Reading an antibody interface with UPF0122 protein GX090_05970

The starting design is an antibody Fv whose heavy-chain and light-chain loops rest on a mostly helical surface of its target, UPF0122 protein GX090_05970 from a Bacillota bacterium.

Target sequence: MDNRTRLILLYDFYGPLLTDRQRELFELHHQYDLSLGEIAENFQISRQAVHDLLRRTVSQLHHYEEKLQLMVKHFQRQALLQQLEQALAGGNVDAARALAGQLKNS

Starting design: VH: QVQLQQPGAELVKPGTSMKLSCKASGYSSSRSTFHWVKQRPGQGLEWIGMIVTLSGATKYNENFKSKATLTVDKSSSTAYMQFSSLTSEDSAVYYCVRLPSGYYYGSPYFDYWGQGTTLTVSS VL: DIVLTQSPASLAVSLGQRATISCRASESVSNLGGREEHWYQQKPGQPPKLLIFRTSNLESGIPVRFSGSGSRTDFTLTINPVEADDVATYYCHQSFRAPFTFGSGTKLEIK

Computed backbone of the complex, before any changes:
């Protein structure tokens, strides 16, 4: 998974915890693909100010994931669900039961 | 009920400038973006650019940057696309789409489209 | 710019059969979750209509016979079974990197 995809996924989980300014700058850069210079021009601030605000925003997203682990837990559950679906498709009841138990504790 | 109102048709002469409008109503969020899409007769879809309602920030497809200028009037919830100098290549249907800006989605997808304005540029 | 190549350009399918439309991106447009690829239906004289967003999510009001799948560079829209109302042109769309581009379209007809 590349860094941009990871940041967008973190934003999906933790975007509500950001300020309006942080969300707008994140969206413009990472979702709408504006360069730091384009953002700076649109908001009439320096490119360095844009860089600093985005860097702080990304740092906050990583901090929330470090504490809450919503993204990691989501992917762990998706992997278990995929394995469960494969076990059910193959008629492996014992494997399906074990995977269901792992989902309960995840 | 969300609605995007666009004029149905415009007929103009080459070399003129023109402003197309897209008025939004029935949206619950003040944070939004407007996107514009061009479709020439019998052809595919081209994204022109977008504008953020609150800030007026824009992003253009480079192919349209010298042709189109996007603006927004927040008080009337109306987006505009201004053409600089029209040619026959600008004859097309122009669609607008309004999206809420927000944290819920990584990238835009166009769920509600205006009915489009058919622009005809002829002498 | 990310180029989306759709195949086939046109497709004739009997009523009740399966239609499969392919969309290939010139570079990766998604990782896990397929969040940056979408499908639209367009009938003559109408704006495009969203069918599938983020690769596999069915838009509200769209019949379950439409489904989407894929990841990274290879995406598929499936219509099963095909009904008469499905005669239209179908477009894939990427919103991973500006400019946000559309596929060239696939015209579906009933044979």
């Amino acid at each position: 998974m590349d860094n941009r995809t990871r940041l967008i996924l973190l934003y999906d989980f933790y975007g509500p915890l950001l300020t309006d300014r942080q969300r707008e700058l994140f969206e413009l850069h990472h979702q709408y693909d504006l360069s730091l210079g384009e953002i700076a021009e649109n908001f009439q601030i320096s490119r360095q100010a844009v860089h600093d605000l985005l860097r702080r925003t990304v740092s906050q997203l990583h901090h929330y994931e470090e504490k809450l682990q919503l993204m990691v837990k989501h992917f762990q559950r998706q992997a278990l669900l995929q394995q469960l679906e494969q076990a059910l498709a193959g008629g492996n009841v014992d494997a399906a039961r074990a995977l269901a138990g792992q989902l309960k504790n995840s | 009920q969300v609605q995007l109102q666009q004029p149905g048709a415009e007929l103009v002469k080459p070399g003129t400038s023109m402003k197309l409008s897209c008025k939004a109503s029935g949206y619950s969020s003040s944070r939004s973006t407007f996107h514009w899409v061009k479709q020439r007769p019998g052809q595919g879809l081209e994204w022109i650019g977008m504008i953020v309602t609150l800030s007026g920030a824009t992003k253009y497809n480079e192919n349209f940057k010298s042709k189109a200028t996007l603006t927004v009037d927040k008080s009337s919830s109306t987006a505009y696309m201004q053409f600089s100098s029209l040619t026959s290549e600008d004859s097309a249907v122009y669609y607008c789409v309004r999206l809420p800006s927000g944290y819920y989605y990584g990238s835009p997808y166009f769920d509600y489209w205006g009915q489009g304005t058919t622009l005809t540029v002829s002498s | 710019d990310i180029v989306l190549t759709q195949s086939p350009a046109s497709l004739a399918v009997s009523l009740g059969q399966r239609a499969t439309i392919s969309c290939r991106a010139s570079e990766s447009v998604s990782n896990l979750g397929g969040r940056e690829e979408h499908w639209y239906q367009q009938k003559p004289g109408q704006p495009p209509k969203l069918l599938i967003f983020r690769t596999s999510n069915l838009e509200s009001g769209i019949p379950v016979r439409f489904s989407g799948s894929g990841s990274r560079t290879d995406f598929t829209l499936t219509i099963n079974p095909v009904e008469a109302d499905d005669v239209a042109t179908y477009y894939c769309h990427q919103s991973f990197r500006a400019p946000f581009t559309f596929g060239s379209g696939t015209k579906l007809e009933i044979k």

All structures and outcomes here come from computation, and none from an assay. Numbering is sequential along each chain. Binder residues are marked heavy-chain or light-chain, and unmarked residues belong to the target. Each candidate is compared with the parent, the best design so far.

At the start, heavy-chain Thr33, His35, Met50 and Pro108 join light-chain Phe100 around target Tyr32. Heavy-chain CDR2 reaches Glu24, Asn42 and Phe43, heavy-chain CDR3 lies near Asp12 and Pro16, and the light chain meets Arg4 and Thr5.

What does heavy-chain K59N do?

Prediction: Computed binding goes down. Heavy-chain Lys59 hydrogen-bonds to the Asp33 backbone, packs on Leu34 and forms a salt bridge with Glu38. Asparagine is shorter and uncharged, so it probably cannot do all this, although the candidate's placement is too uncertain to tell.

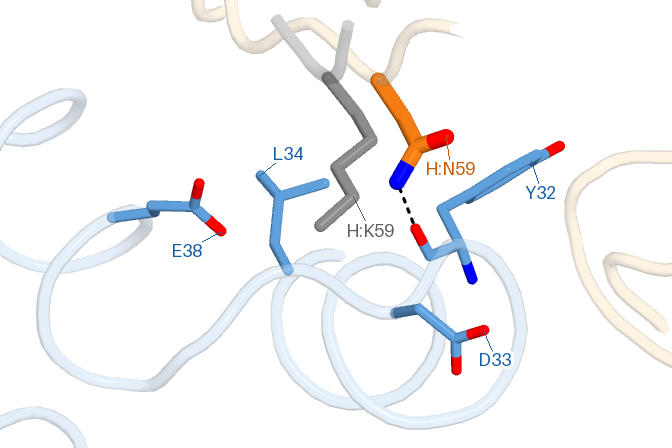
Heavy-chain K59N beside target Tyr32, Asp33, Leu34 and Glu38, with the old side chain gray, the new one orange and target residues blue. Here and below, any dashes link polar atoms that lie close in one sampled model; the text goes by what most predictions agree on, which may be fewer bonds.

How does heavy-chain K59N/Y103L compare?

Prediction: It is predicted to bind worse. Besides losing the lysine, it gives up the ring of heavy-chain Tyr103, which lies against Tyr11, Gly15, Pro16 and Arg23. Leucine offers less flat surface, but no reliable structure emerges to show its effect.

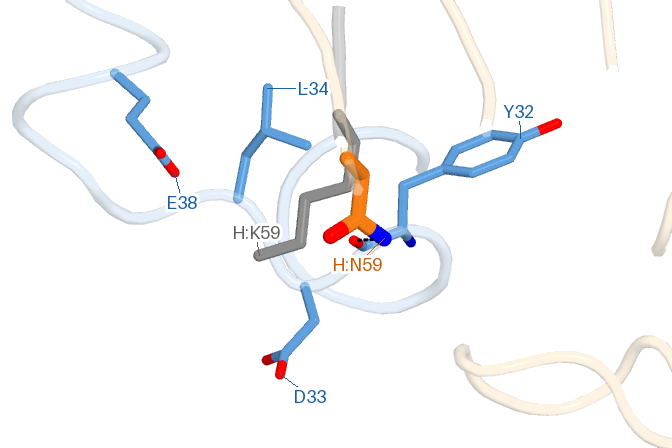
Heavy-chain K59N with target Tyr32, Asp33, Leu34 and Glu38.

What follows from heavy-chain T58Q/K59L with light-chain R35S/R97G?

Prediction: Predicted affinity decreases sharply. In the parent, heavy-chain Thr58 bonds to Asn42 through its backbone, light-chain Arg35 pairs with Asp12, and light-chain Arg97 sits near the like-charged Arg4. Removing the salt bridges to Asp12 and Glu38 may outweigh any relief of repulsion, but the new arrangement is unresolved.

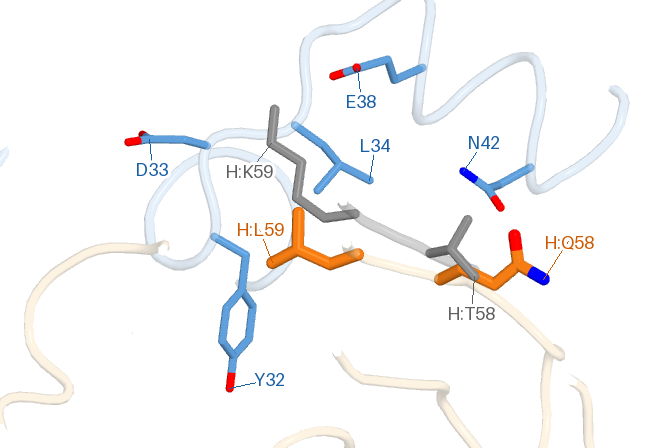
Heavy-chain T58Q/K59L with target Tyr32, Asp33, Leu34, Glu38 and Asn42.

What about heavy-chain S101R/Y104R?

Prediction: The pair is computed to be favorable and becomes the parent. Heavy-chain Ser101 has no steady partner, whereas arginine reaches Glu27 and forms a salt bridge. Heavy-chain position 104 only grazes the target before and after, and heavy-chain Tyr103 loses its packing on Tyr11 and Arg23. The new charge pair is the likeliest explanation, though it is not tested alone.

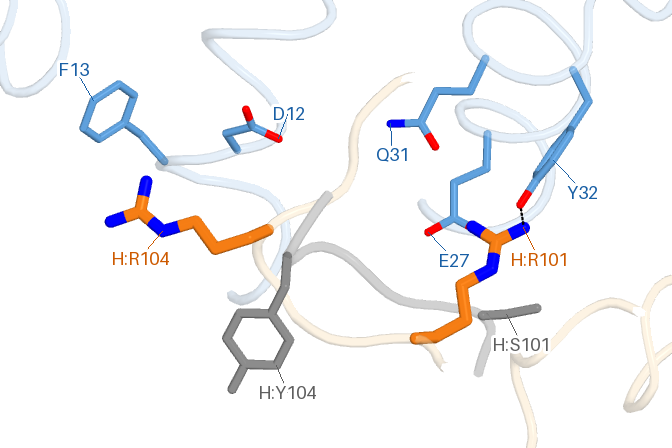
Heavy-chain S101R/Y104R with target Asp12, Phe13, Glu27, Gln31 and Tyr32.

How does heavy-chain L99F fare with light-chain L32F/F96P/A98I?

Prediction: Computed binding goes down steeply, and the complex cannot be placed with confidence. In the parent, heavy-chain Leu99 brushes Tyr32, light-chain Leu32 packs on Thr5 and Leu9, and the backbones of light-chain Phe96 and Ala98 bond to Arg4 and Asp33. Proline and the added bulk might distort these loops.

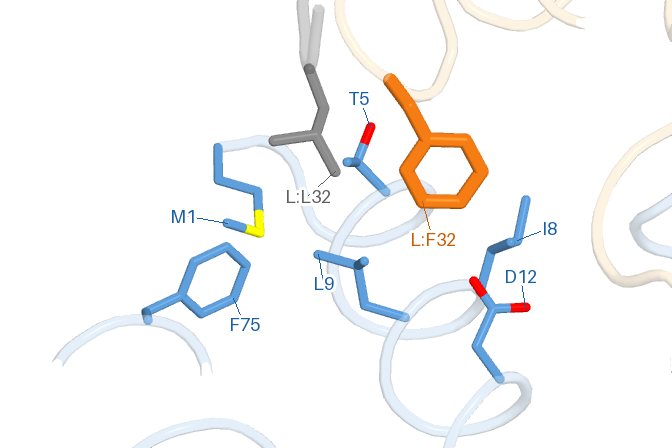
Light-chain L32F with target Met1, Thr5, Ile8, Leu9, Asp12 and Phe75.

What happens with heavy-chain M50F and light-chain N31I?

Prediction: Together they are predicted to diminish binding. Heavy-chain Phe50 extends the methionine's packing on Tyr32 to Leu28 and Leu34, while light-chain Ile31 loses the asparagine's faint contact with Asp2 and Thr5. Heavy-chain Arg31 and Lys59 also stop packing on Arg23 and Glu38, respectively. Wider contact at one position does not guarantee a better interface.

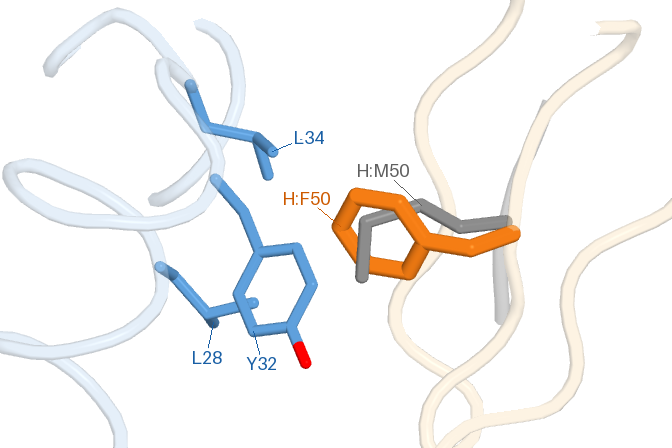
Heavy-chain M50F with target Leu28, Tyr32 and Leu34.

Where does heavy-chain T58K lead?

Prediction: Predicted affinity increases, and the change is carried forward. Lysine keeps the threonine's backbone hydrogen bond to Asn42. Nearby, heavy-chain Ala57 gains packing on Phe43, while heavy-chain Lys59 loses its packing on Glu38. The new side chain has no evident partner, so the benefit may come from how the loop settles.

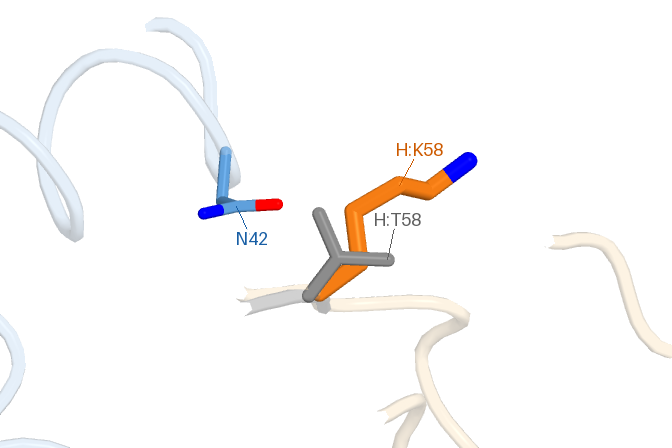
Heavy-chain T58K with target Asn42.

What is the effect of heavy-chain S55P/G56D?

Prediction: It is computed to be strongly unfavorable. Heavy-chain Ser55 hydrogen-bonds to Glu24 and packs on Phe43, whereas proline can only pack against them. Heavy-chain Asp56, like the glycine, just skims Asn42, and heavy-chain Ala57 leaves Phe43. The missing hydroxyl and a stiffer turn are both plausible causes.

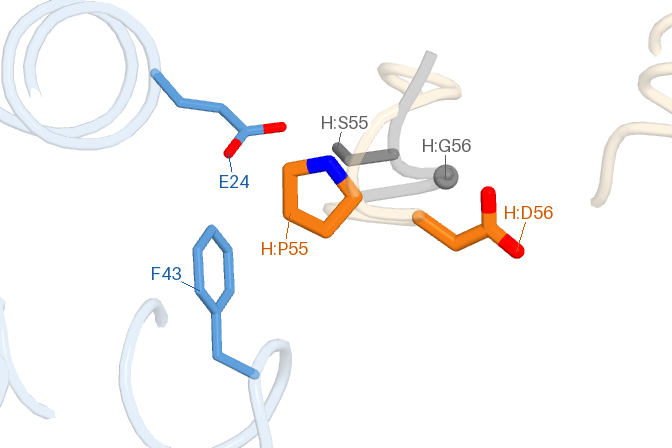
Heavy-chain S55P/G56D with target Glu24 and Phe43.

How does light-chain A98V/F100G turn out?

Prediction: This candidate is predicted to bind worse. Light-chain Val98 packs on Tyr32 but lacks the alanine's backbone bond to Asp33, and glycine removes the light-chain Phe100 ring from Tyr32. The binder shifts, gaining a salt bridge to Asp20 but losing heavy-chain CDR2 links to Glu38, Asn42 and Phe43. These light-chain residues may help set the whole orientation.

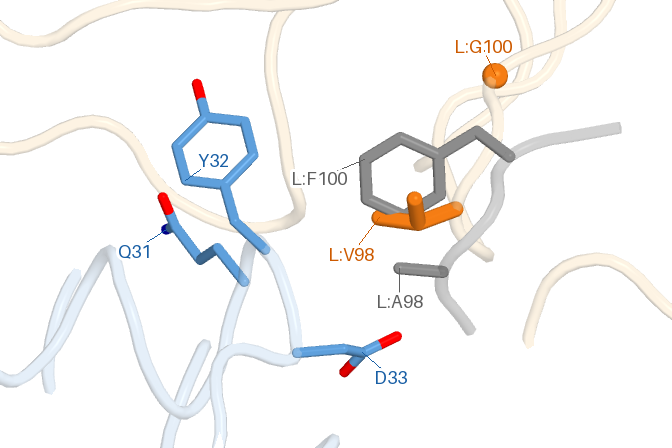
Light-chain A98V/F100G with target Gln31, Tyr32 and Asp33.

What does heavy-chain K59N/S107I bring?

Prediction: Predicted affinity decreases greatly. The lysine that engages Asp33, Leu34 and Glu38 is again removed, and heavy-chain Ser107, at the edge of Gln31, becomes a bulky branched residue. Crowding could add to the cost, but the modelled complex is too uncertain to show it.

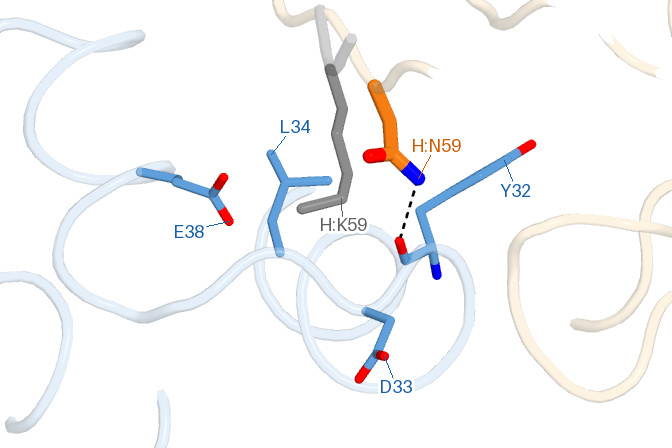
Heavy-chain K59N with target Tyr32, Asp33, Leu34 and Glu38.

What comes of heavy-chain S55L/L99I/Y103F/G106T?

Prediction: The set is predicted to diminish binding substantially. Heavy-chain Leu55 keeps the packing on Phe43 but, like proline, cannot offer a hydroxyl to Glu24. Heavy-chain Ile99 loses a faint contact with Tyr32, heavy-chain Phe103 stays on Pro16 while trading Tyr11 for Asp12, and heavy-chain Thr106 only brushes Gln31. The lost hydrogen bond is a reasonable suspect, though no change is isolated.

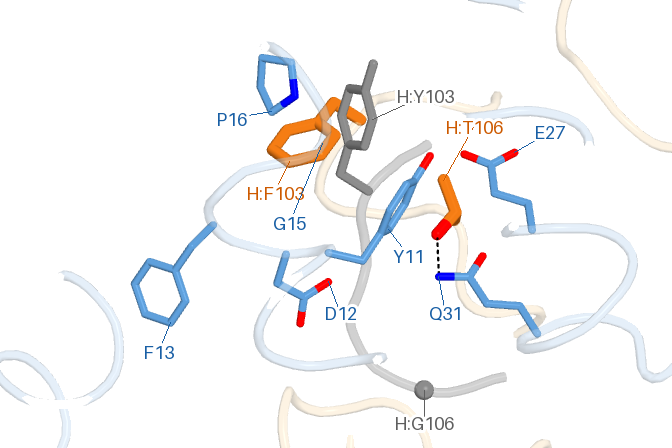
Heavy-chain Y103F/G106T with target Tyr11, Asp12, Phe13, Gly15, Pro16, Glu27 and Gln31.

How does heavy-chain V52F/P108I perform?

Prediction: Computed binding goes up, making this the parent. Heavy-chain Val52 hardly reaches Glu24 and Leu28, whereas phenylalanine packs on both and on Glu27. Heavy-chain Ile108 keeps the proline's contact with Tyr32 and adds Gln31. Heavy-chain His35 gains a hydrogen bond to Tyr32, although heavy-chain Lys59 loses its salt bridge. The larger hydrophobic side chains appear to fill spare room along this helix.

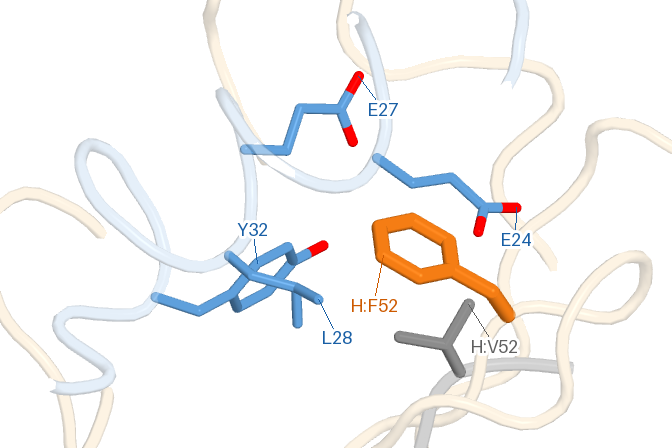
Heavy-chain V52F with target Glu24, Glu27, Leu28 and Tyr32.

What results from heavy-chain G106S with light-chain F100Y?

Prediction: The candidate is predicted to bind much worse. Heavy-chain Gly106 bonds through its backbone to Asp12 and Gln31. Serine loses the Gln31 bond but adds a side-chain bond to Asp12. Light-chain Tyr100 stays on Tyr32 and bonds to the Gln31 backbone, while heavy-chain Lys59 and light-chain Ala98 lose their packing on Tyr32. The added hydroxyls may disturb a close fit, but the contacts do not explain so large a drop.

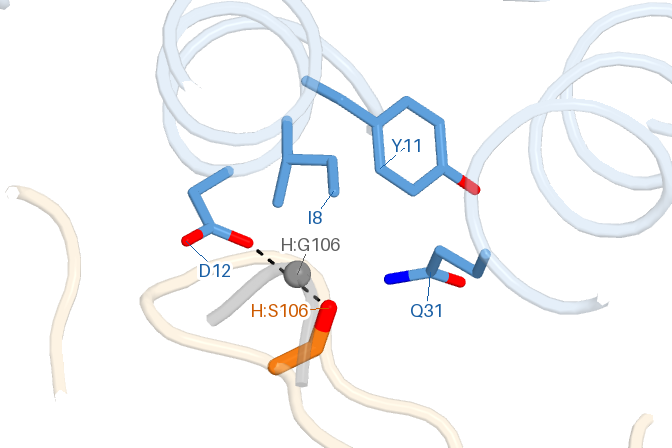
Heavy-chain G106S with target Ile8, Tyr11, Asp12 and Gln31.

And heavy-chain G106M with light-chain A98K?

Prediction: This pairing is computed to be unfavorable. Heavy-chain Met106 keeps the glycine's backbone bonds and packs on Ile8, Tyr11, Phe26, His30 and Gln31. Light-chain Lys98 trades the alanine's backbone bond to Asp33 for a salt bridge and bonds to the Gln31 backbone. However, light-chain Phe96 loses its bond to Arg4, and heavy-chain Lys59 leaves Tyr32. The added bulk may displace neighboring contacts.

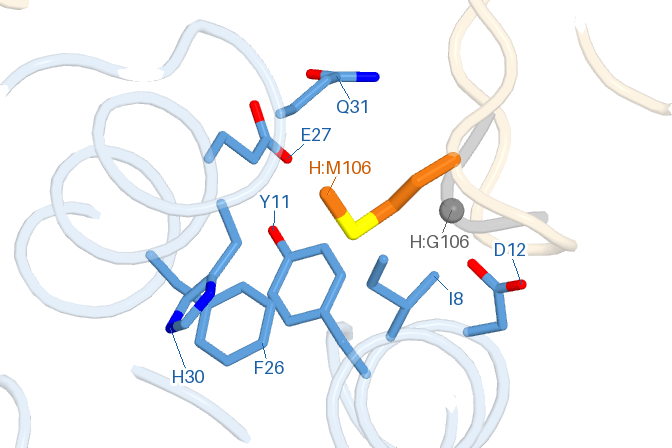
Heavy-chain G106M with target Ile8, Tyr11, Asp12, Phe26, Glu27, His30 and Gln31.

What do heavy-chain T33E/R104F and light-chain N31D/L32D do together?

Prediction: They are predicted to boost binding and are kept. Heavy-chain Arg104 only grazes Asp12, whereas phenylalanine packs on Asp12, Phe13 and His74. Heavy-chain Glu33 turns a faint contact with Tyr32 into a hydrogen bond, and heavy-chain Arg31 gains bonds to Glu27 and Gln31. These gains seem to outweigh like charges meeting, with heavy-chain Glu33 near Glu27 and light-chain Asp31 near Asp2. Light-chain position 32 has no steady partner before or after.

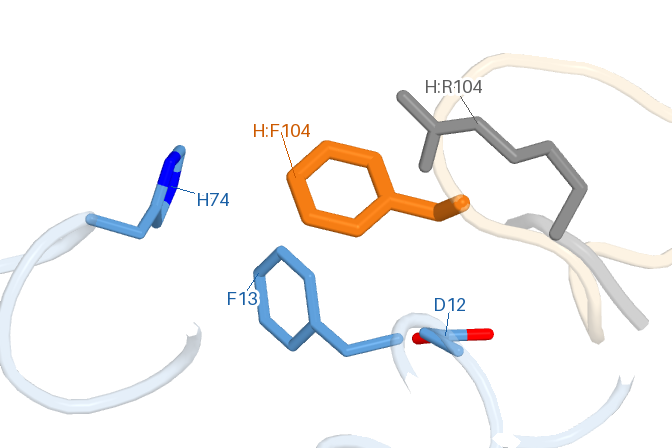
Heavy-chain R104F with target Asp12, Phe13 and His74.

This candidate is the best overall, with a confidently modelled interface and far better predicted binding than the start. It carries heavy-chain T33E/V52F/T58K/S101R/Y104F/P108I and light-chain N31D/L32D.

Final design: VH: QVQLQQPGAELVKPGTSMKLSCKASGYSSSRSEFHWVKQRPGQGLEWIGMIFTLSGAKKYNENFKSKATLTVDKSSSTAYMQFSSLTSEDSAVYYCVRLPRGYFYGSIYFDYWGQGTTLTVSS VL: DIVLTQSPASLAVSLGQRATISCRASESVSDDGGREEHWYQQKPGQPPKLLIFRTSNLESGIPVRFSGSGSRTDFTLTINPVEADDVATYYCHQSFRAPFTFGSGTKLEIK

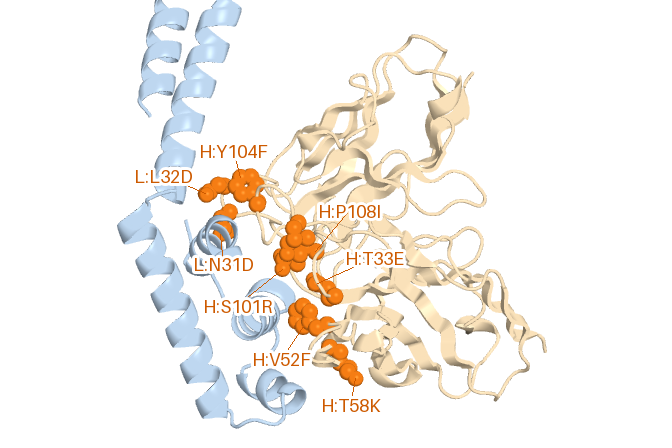
The final complex, with the target pale blue, the binder pale orange and side chains that differ from the start as orange spheres.

The predictions favor a close enclosure of target Tyr32, with hydrogen bonds from heavy-chain Glu33 and His35 and packing from heavy-chain Met50, Lys59 and Ile108 and light-chain Ala98 and Phe100. They favor aromatic rings at heavy-chain 52, against Leu28, and heavy-chain 104, against Phe13 and His74, with heavy-chain Tyr105 covering Tyr11 and Pro16. Glu27 suits positive partners at heavy-chain 31 and 101, Glu24 suits the hydroxyl of heavy-chain Ser55, and lysine is preferred at heavy-chain 58.

The predictions argue against replacing heavy-chain Lys59. They also discourage removing the heavy-chain Ser55 hydroxyl, enlarging heavy-chain Gly106 or light-chain Ala98, and altering light-chain Phe100, although those changes appear only in combinations. Above all, they favor new contacts that leave the surrounding fit intact.